# Editing an antibody Fv against a streptococcal GNAT family N-acetyltransferase

Target, possibly a single domain of the enzyme: MTIRAVTERSLPTWTLFASQVWQTKEQVLIEKFSNNEFPFEFLYYSQSEEPIAWISLSLRHDYVEGCQASPVAYLEGIFISPNYRS

Starting Fv: VH: QVQLQQSGPGLVKPSQTLSLTCGISGDSVSKTLVQWNWLRQSPSRGLEWLGRTYYLNRWNNDYAVSMKSRITINPDTSRNQFSLQLNSVTPEDTAVYYCARIAREPKTDTWIDFDVWGRGTLVTVSS VL: QSVLTQPPSASGTPGQRVTISCSGSSSFSRYFSPNWYQQVPGKPPKLLIYYSDDRPSGVSDRFSGSKSGTSASLAISGLQSEDEADYYCEALDLSIYSWVFGGGTKLTVL

Backbone model:
């Protein structure tokens, strides 16, 4: 199992997976992706090179008052292929 | 080897429904990361993508904007096939209709558009 | 509306190199991954090139593809009489998530 950032070749895979969770049309997702609105997008691959999961993260700043240990990672979305769900 | 076998009537009267089926051998209609498509080709309009069905988490259907009001594509897992229904046809819907597959190549992480095609079915819309 | 524009015809003599162009509208400016198909009369299209320059197994290395910006080119080297066919470019338009075909180029081998 390997983790990879989304590339040009895997962009259609990302669009399919994200559309299953966010219920946003693919065209809107691609527009937002192209405008860097999704900076931390990862795909997980099986040993046979099949994409099996997607995780979207964001950075949150100044979330905790008085704390400057920022940015922190925040989970924005997750999809796991039905064949790999426990 | 994946093969696609098309069937359906070749003559349809105006205002009626065009219905075609595409049987799949060597693959499964419910296989994830594979998309099952209908296209058509006519002298006046060339090659046109009409829509797709695919299974990812659930059955998904997407249709070309020009076709959305009239088209339905349905999978049939028990027969390992998928169908096209096009309502309210006119002579402008006369074309050769194709089913075709879109699949992902694992080695290169690349989607391959229409790598397998049915033989095509000429549908004539005439009174 | 997304558009892929091809010349309606092209020609060459046996043994020569021919190129066929495919010009995409601005709808492809953010993502352009063109494909090429050969169609012999009476048969379905056959995939020649995918993802701008990849060849499926079984396609002769006389066929090659390239892209620059929203433009693509199919090159056929060592032209043969059996290359006489219609050639189509196609691309996924991610902005509408739809597959768009060019109008086709009829190649004549003189």
């Amino acid at each position: 199992m390997t983790i990879r950032a989304v590339t040009e070749r895997s962009l259609p895979t990302w669009t399919l997976f994200a559309s299953q969770v966010w219920q946003t049309k693919e065209q809107v997702l691609i527009e937002k992706f192209s405008n860097n609105e999704f900076p931390f997008e990862f795909l997980y691959y099986s040993q046979s090179e099949e994409p099996i999961a997607w995780i979207s993260l964001s950075l949150r700043h100044d979330y905790v008052e008085g704390c400057q240990a920022s940015p922190v990672a925040y989970l924005e979305g997750i999809f796991i292929s039905p064949n790999y769900r426990s | 080897q994946v093969q696609l076998q098309q069937s359906g009537p070749g003559l349809v009267k105006p205002s009626q429904t065009l219905s075609l089926t595409c049987g799949i051998s060597g693959d499964s209609v419910s296989k994830t990361l594979v998309q099952w498509n209908w296209l058509r080709q006519s002298p006046s309009r060339g090659l046109e993508w009409l829509g797709r069905t695919y299974y990812l988490n659930r059955w998904n259907n997407d249709y070309a904007v020009s076709m959305k009001s009239r088209i339905t594509i349905n999978p049939d897992t028990s027969r390992n096939q998928f169908s096209l229904q096009l309502n309210s046809v006119t002579p402008e819907d006369t074309a050769v209709y194709y089913c075709a597959r879109i699949a992902r190549e694992p080695k290169t992480d690349t989607w391959i558009d229409f790598d397998v095609w049915g033989r095509g079915t000429l549908v004539t819309v005439s009174s | 509306q997304s558009v892929l524009t091809q010349p309606p015809s092209a020609s060459g003599t046996p043994g020569q190199r021919v190129t066929i162009s495919c010009s995409g509208s601005s709808s492809f400016s953010r993502y352009f991954s063109p494909n090429w198909y050969q169609q012999v009369p009476g048969k379905p299209p056959k995939l020649l090139i995918y993802y701008s320059d990849d060849r499926p197994s079984g396609v002769s290395d006389r066929f090659s593809g390239s892209k620059s910006g929203t433009s693509a080119s199919l090159a056929i080297s060592g032209l043969q009489s059996e290359d006489e066919a219609d050639y189509y470019c196609e691309a996924l338009d991610l902005s509408i998530y739809s597959w768009v075909f060019g109008g086709g180029t009829k190649l004549t081998v003189l």

The site ran along the target's helices from Glu8 to Ser34 and onto nearby strands and loops. It combined nonpolar residues such as Leu16, Phe17, Pro51 and Phe79 with charged ones such as Arg9, Glu26 and Glu50. Numbering is sequential along each chain and follows no antibody scheme.

All structures were computer models, and binding effects were predicted from them, not measured. Each round started from the parent, the best design so far.

## Round 1

Heavy-chain arginine 104 to tyrosine was modeled with light-chain isoleucine 96 to threonine, and the pair appeared to enhance binding. The arginine had hydrogen-bonded to the backbone of target Glu49 and rested against Pro51; the tyrosine lay against Glu50 and Pro51. Light-chain position 96 lost only a glancing contact with target Gln27. Aromatic rings pack well on proline, which may explain the gain, though neither edit was tested alone. Both were carried forward.

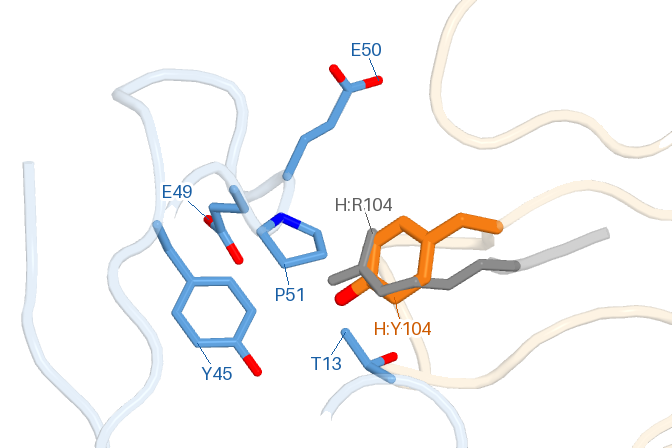
Heavy-chain arginine 104 (gray) to tyrosine (orange), with target Glu49, Glu50 and Pro51 (blue). The close-ups each come from a single predicted structure, whose polar contacts are dashed; the text follows the consensus of the predictions, so the two can differ.

## Round 2

With heavy-chain arginine 52 to aspartate and light-chain tyrosine 97 to lysine, the predicted interaction was essentially undisturbed. The arginine had only grazed target Leu16, and the aspartate made no lasting contact. The lysine gave up the tyrosine's backbone hydrogen bond to target Pro12 and nearly all its packing on Pro12, Thr15, Leu16 and Glu26. The contacts did not explain why this cost so little. The parent stayed.

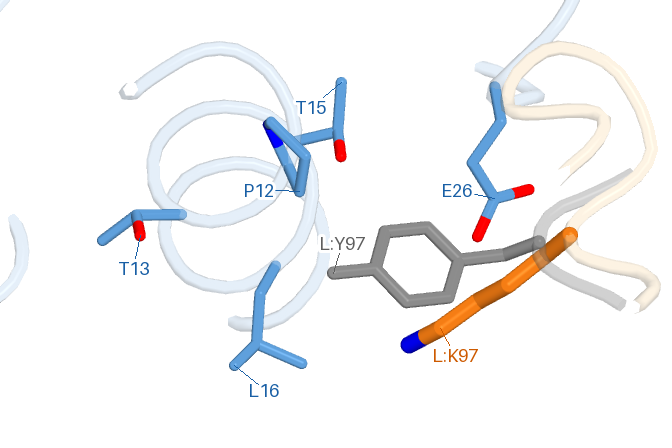
Light-chain tyrosine 97 to lysine, with target Pro12, Thr15, Leu16 and Glu26.

## Round 3

For heavy-chain aspartate 109 to asparagine and light-chain aspartate 54 to leucine, the prediction was that binding held. The asparagine packed against target Arg9, whereas the aspartate had hydrogen-bonded to Tyr45. The leucine lost a marginal contact with that same arginine. Neither negative charge seemed essential in this parent, which was retained.

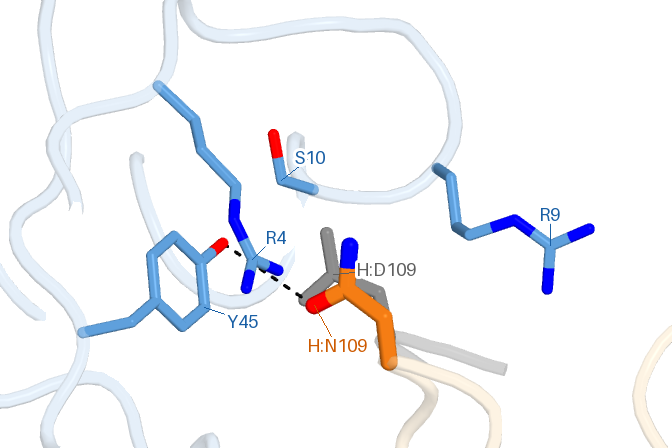
Heavy-chain aspartate 109 to asparagine, with target Arg9 and Tyr45.

## Round 4

Carrying light-chain arginine 30 to asparagine and tyrosine 51 to arginine, the binder roughly matched the parent in predicted binding. The asparagine still touched target Ser34, but lacked the hydrogen bond to it and the salt bridge to Glu31. The new arginine only brushed target Arg9, where the tyrosine had packed. Salt bridges gained elsewhere, to target Arg4 and Arg9, may have compensated. Neither edit was kept.

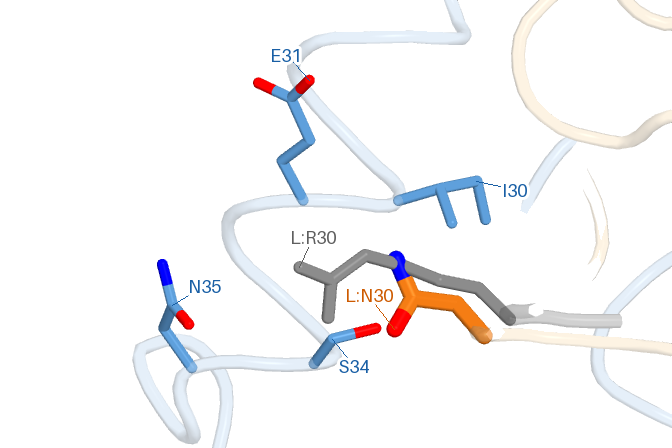
Light-chain arginine 30 to asparagine, with target Ile30, Glu31 and Ser34.

## Round 5

Modeled next were heavy-chain threonine 32 to phenylalanine and leucine 56 to isoleucine, which appeared to leave binding about the same. The phenylalanine traded a hydrogen bond to target Asn83 for packing on Ile52 and Ser81. The isoleucine kept target Leu16, Gln20 and Phe79 but missed Phe17, suggesting that a similar aliphatic side chain could do most of leucine's job. The parent stood.

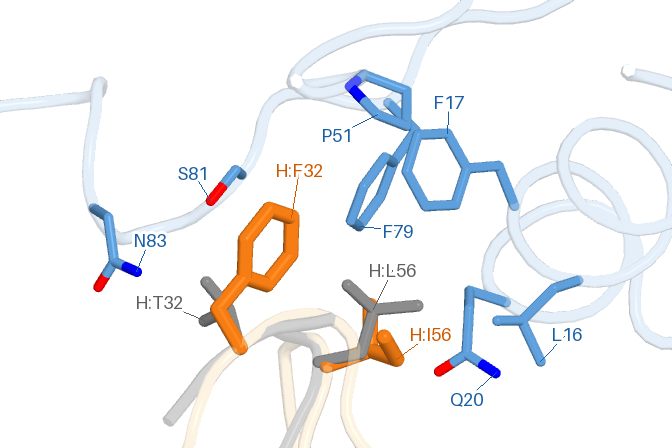
Heavy-chain leucine 56 to isoleucine and threonine 32 to phenylalanine, with target Leu16, Phe17, Phe79 and Asn83.

## Round 6

Due to heavy-chain tryptophan 111 to phenylalanine and light-chain serine 29 to asparagine, the predicted interaction was reinforced. The tryptophan had hydrogen-bonded to target Thr13 and leaned on Leu16. The phenylalanine covered target Pro12, Thr13 and Leu16, so the smaller ring may have fitted this helix face better. Light-chain position 29 made no stable contact either way, while salt bridges appeared elsewhere to target Glu8 and Glu26. The credit could not be divided, and both edits entered the parent.

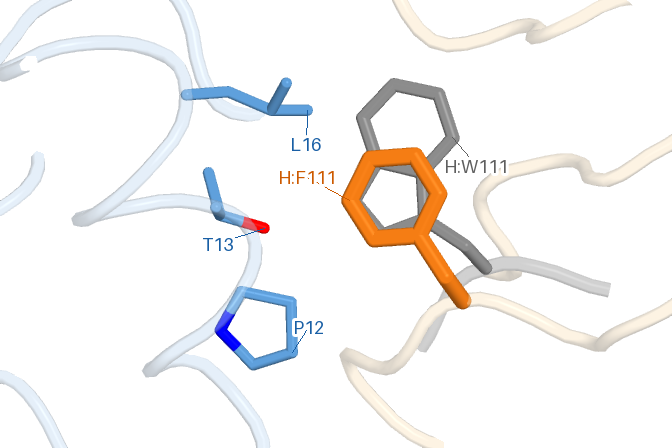
Heavy-chain tryptophan 111 to phenylalanine, with target Pro12, Thr13 and Leu16.

## Round 7

The edits here were heavy-chain leucine 56 to phenylalanine and phenylalanine 111 to glutamine: predicted binding worsened sharply. Position 56 kept its neighbors, but the glutamine lost target Thr13 and Leu16, retaining only Pro12. Heavy-chain Leu33 also came off target Phe17. Lost nonpolar cover at 111, crowding at 56, or both could have been responsible. The pair was dropped.

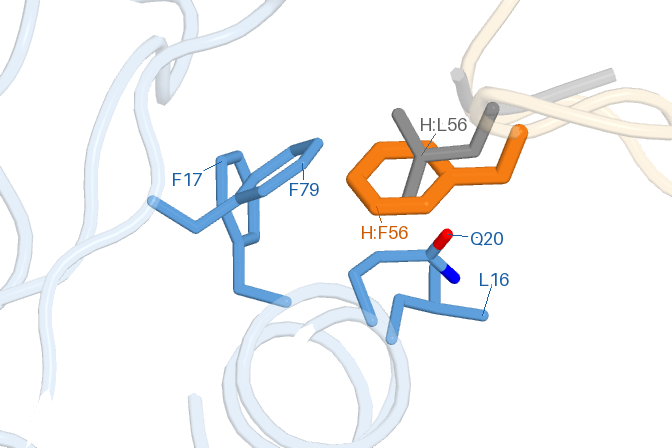
Heavy-chain leucine 56 to phenylalanine, with target Leu16, Phe17, Gln20 and Phe79.

## Round 8

With heavy-chain tyrosine 54 to histidine and light-chain tyrosine 31 to leucine, the binder formed a predicted interaction on a par with the parent's. The histidine still met target Leu16, and the leucine still met Glu8 and Leu11. Neither position seemed to need tyrosine specifically, but the parent was unchanged.

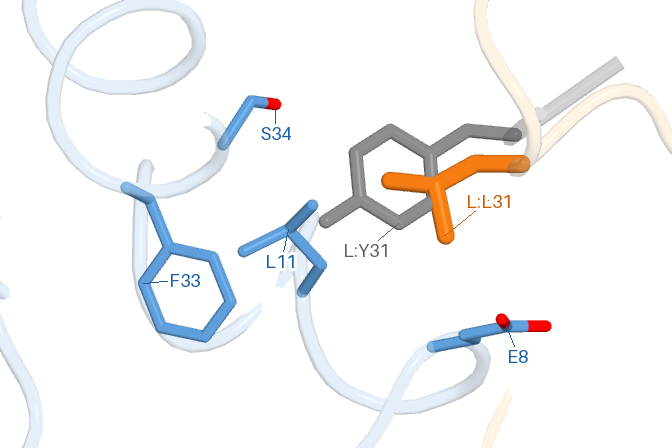
Light-chain tyrosine 31 to leucine, with target Glu8 and Leu11.

## Round 9

This model combined heavy-chain asparagine 60 to leucine with light-chain tyrosine 97 to arginine, and the edits appeared to impair binding. The leucine could not keep the asparagine's hydrogen bond to target Gln20. The arginine exchanged packing on target Thr15 and Ile30 for a hydrogen bond to Ser19 and a salt bridge to Glu26. Heavy-chain Arg52 lost its own bridge to that glutamate, so the new one may have added little. Both edits were discarded.

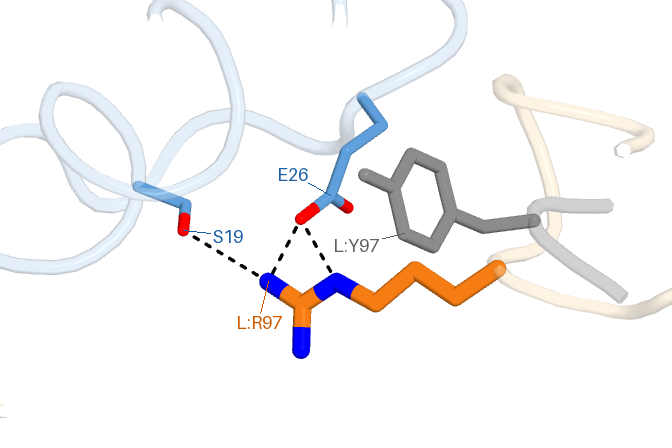
Light-chain tyrosine 97 to arginine, with target Ser19 and Glu26 and the old binder overlaid on the new pose.

## Round 10

Following heavy-chain arginine 52 to threonine and light-chain arginine 30 to histidine, the computed interaction was undermined. The arginines had formed salt bridges with target Glu26 and Glu8, respectively. The threonine found no consistent partner, while the histidine packed on target Ile30 and hydrogen-bonded to Ser34. That apparently did not repay the lost charge pairs, and the parent stayed.

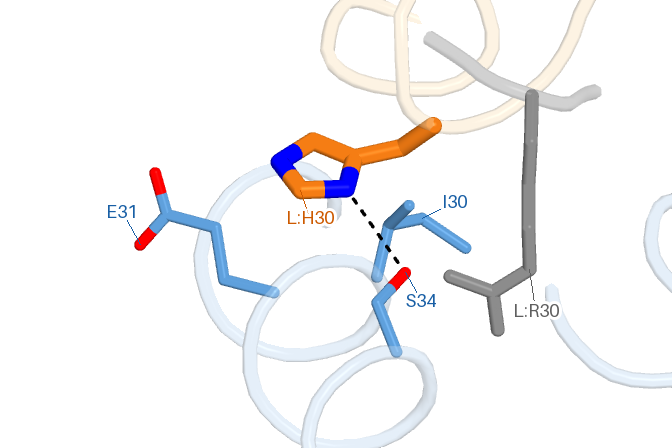
Light-chain arginine 30 to histidine, with target Ile30 and Ser34 and the old binder overlaid on the new pose.

## Round 11

For heavy-chain isoleucine 102 to threonine and light-chain leucine 94 to threonine, the predicted consequence was that binding improved. Heavy-chain position 102 had no lasting target contact before or after, and light-chain position 94 stayed against target Ile30.

The effect may have been indirect, through the way the loops settled. Heavy-chain Leu33 and Tyr104 gained packing on target Glu50, and heavy-chain Thr110 gained a hydrogen bond to the backbone of target Arg9, although heavy-chain Arg52 lost its salt bridge. Both edits were carried forward.

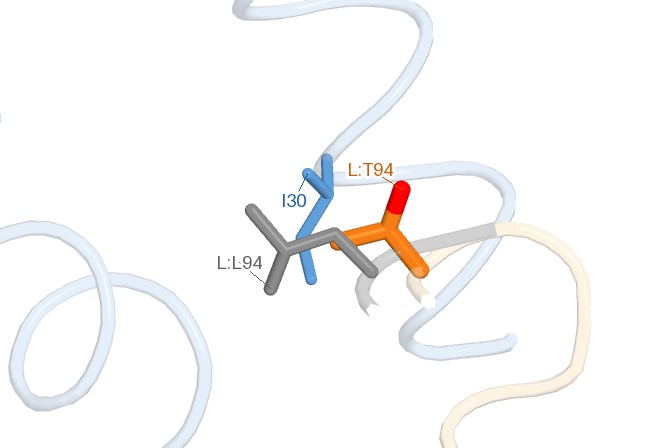
Light-chain leucine 94 to threonine, with target Ile30.

## Round 12

Carrying heavy-chain threonine 110 to serine and light-chain leucine 92 to tyrosine, the binder was predicted to bind far more weakly than the parent. The threonine had packed on target Arg9 and hydrogen-bonded to its backbone; the serine scarcely reached it. The tyrosine packed on target Ile30, which the leucine had only skimmed. Threonine's methyl group may have helped seat the loop, or the bulkier tyrosine may have disturbed its neighbors. Neither edit was kept.

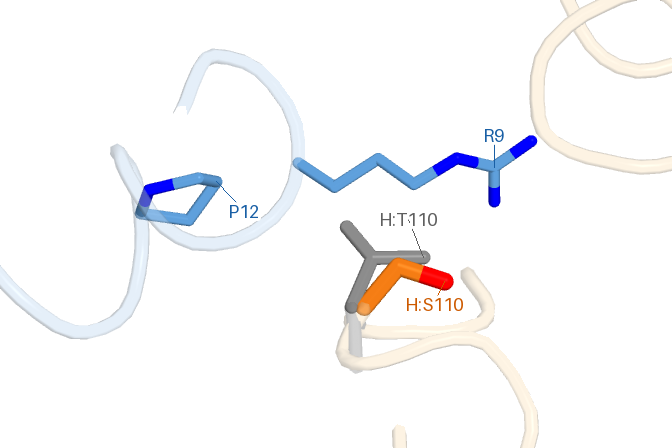
Heavy-chain threonine 110 to serine, with target Arg9 and Pro12.

## Round 13

Heavy-chain tyrosine 54 to histidine and light-chain tyrosine 31 to leucine were modeled on this newer parent, and binding appeared largely unaffected. The histidine preserved contact with target Leu16, and the leucine with Glu8, Leu11 and Ser34. This supported the tolerance seen in round 8, and the parent stood.

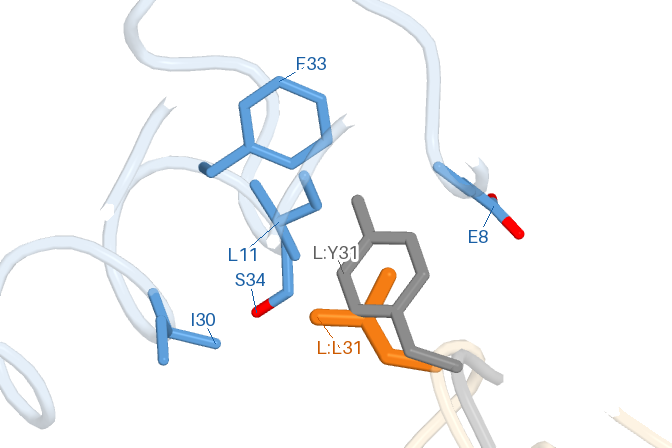
Light-chain tyrosine 31 to leucine, with target Glu8, Leu11 and Ser34.

## Round 14

Due to heavy-chain leucine 33 to valine and leucine 56 to tyrosine, the predicted interaction was severely undermined. The shorter valine lost target Phe17 and Pro51 and hardly reached Glu50. The tyrosine kept the leucine's partners, yet hydrogen bonds elsewhere to target Gln20 and Arg9 disappeared. As in round 7, a ring at heavy-chain 56 accompanied a large loss, but again beside another plausible cause. Both edits were dropped.

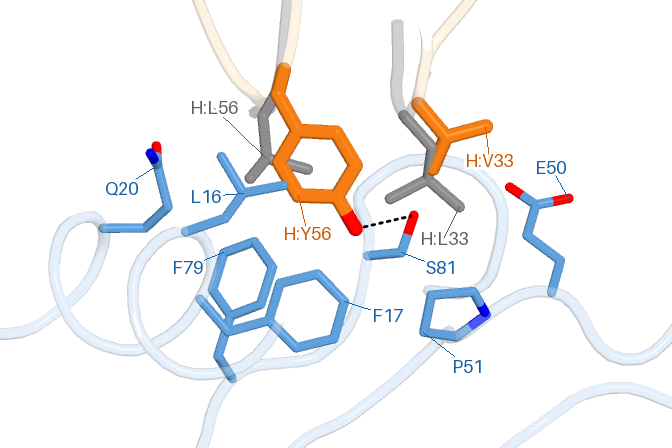
Heavy-chain leucine 56 to tyrosine and leucine 33 to valine, with target Leu16, Phe17, Pro51 and Phe79.

## Round 15

The edits were heavy-chain proline 106 to isoleucine and light-chain tyrosine 97 to valine: computed binding worsened. The isoleucine kept target Glu49 and added Glu50, but heavy-chain Thr108 lost its backbone hydrogen bond to target Arg9, perhaps because proline had shaped the loop. The valine kept target Glu26 and gained Gln27 while losing Thr15 and Ile30. Since lysine had been tolerated there in round 2, losing the ring was not clearly the cause. The parent was retained.

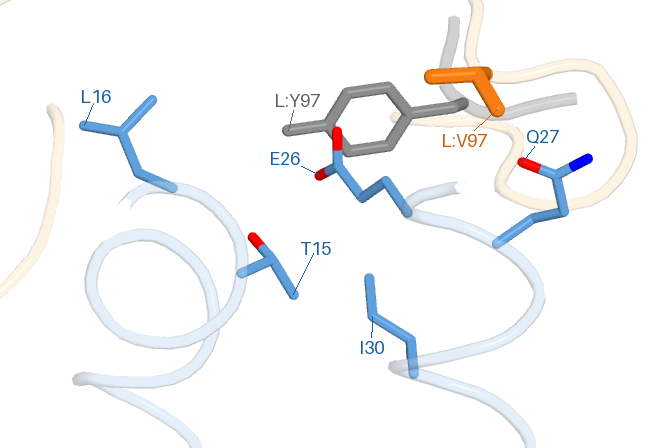
Light-chain tyrosine 97 to valine, with target Thr15, Glu26, Gln27 and Ile30.

## Round 16

Bearing heavy-chain threonine 32 to glycine and light-chain tyrosine 31 to leucine, the binder about equaled the parent in predicted binding. The glycine gave up only a faint contact with target Asn83. The leucine lost target Ser34 but held Glu8 and Leu11, which was apparently enough. Neither edit was adopted.

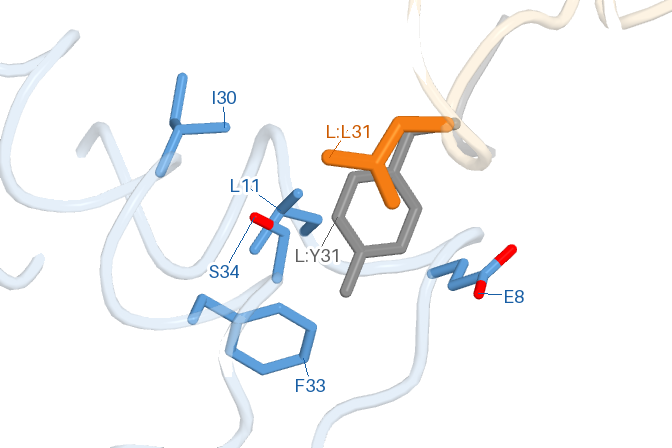
Light-chain tyrosine 31 to leucine, with target Glu8, Leu11 and Ser34.

## Round 17

Modeled here were heavy-chain leucine 33 to tryptophan and light-chain serine 95 to glycine, and they appeared to impair binding. The tryptophan kept target Phe17 and Pro51, reached Thr13 and Leu16, and hydrogen-bonded to the Pro51 backbone. However, both it and heavy-chain Tyr104 came away from target Glu50, and heavy-chain Thr110 lost its hydrogen bond. Light-chain position 95 grazed target Gln27 either way. The large ring may have won its contacts by displacing its neighbors. The pair was discarded.

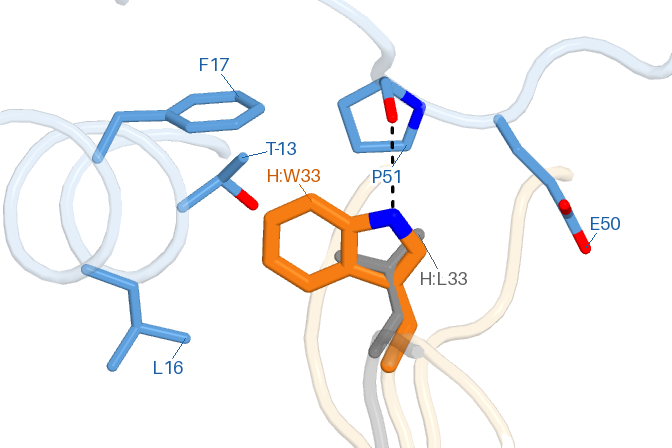
Heavy-chain leucine 33 to tryptophan, with target Thr13, Leu16, Phe17, Glu50 and Pro51.

## Round 18

After light-chain aspartate 54 to glutamate and serine 95 to arginine, the predicted interaction was essentially undisturbed. The glutamate preserved the salt bridge to target Arg9, and the arginine, like the serine, only skimmed Gln27. The bridge seemed to accept either length of acid. The parent stayed.

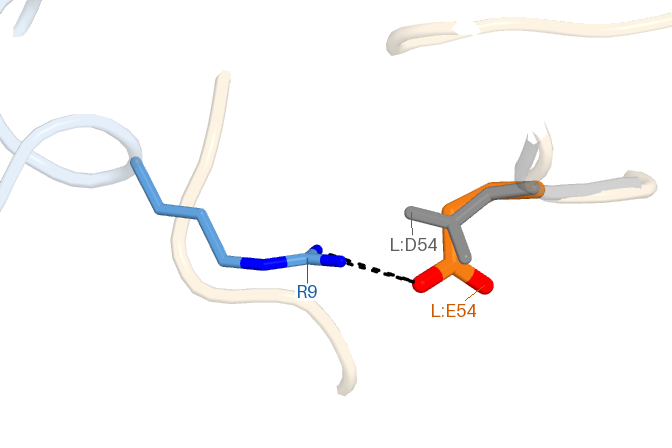
Light-chain aspartate 54 to glutamate, with target Arg9.

## The best design and what the target wanted

The best design came from round 11: VH: QVQLQQSGPGLVKPSQTLSLTCGISGDSVSKTLVQWNWLRQSPSRGLEWLGRTYYLNRWNNDYAVSMKSRITINPDTSRNQFSLQLNSVTPEDTAVYYCARTAYEPKTDTFIDFDVWGRGTLVTVSS VL: QSVLTQPPSASGTPGQRVTISCSGSSSFNRYFSPNWYQQVPGKPPKLLIYYSDDRPSGVSDRFSGSKSGTSASLAISGLQSEDEADYYCEALDTSTYSWVFGGGTKLTVL

It carried heavy-chain Thr102, Tyr104 and Phe111 with light-chain Asn29, Thr94 and Thr96. Its predicted binding was far better than the starting design's, and its interface was modeled with confidence.

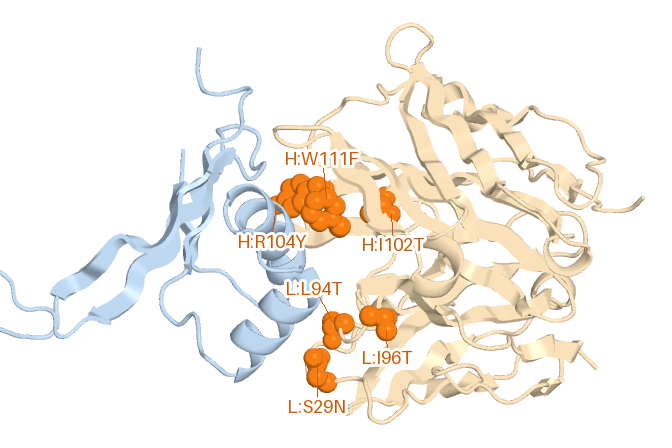
The final complex, with the target pale blue, the binder pale orange and side chains changed from the start as orange spheres.

Edits always came in pairs, so preferences at single positions remained inferences. The predictions favored closely fitted nonpolar packing from the heavy chain: leucine at 33 against target Phe17 and Pro51, leucine or isoleucine at 56 against Leu16 and Phe79, tyrosine at 104 over Glu50 and Pro51, and phenylalanine at 111 across Pro12, Thr13 and Leu16. They also favored keeping heavy-chain Pro106, along with the hydrogen bonds from heavy-chain Thr110 and Asn60 to target Arg9 and Gln20.

On the light chain, the predictions accepted tyrosine or leucine at 31 and several residues at 54, and favored threonine at 94 beside target Ile30. No replacement improved on tyrosine at 97.

The changes to avoid, by these predictions, were mostly in the heavy chain: shrinking or enlarging 33, putting a ring at 56, trimming 110 to serine, or replacing the ring at 111 with glutamine. Removing heavy-chain Arg52 and light-chain Arg30 together was also disfavored, and extra contacts or salt bridges did not reliably help when existing packing was lost.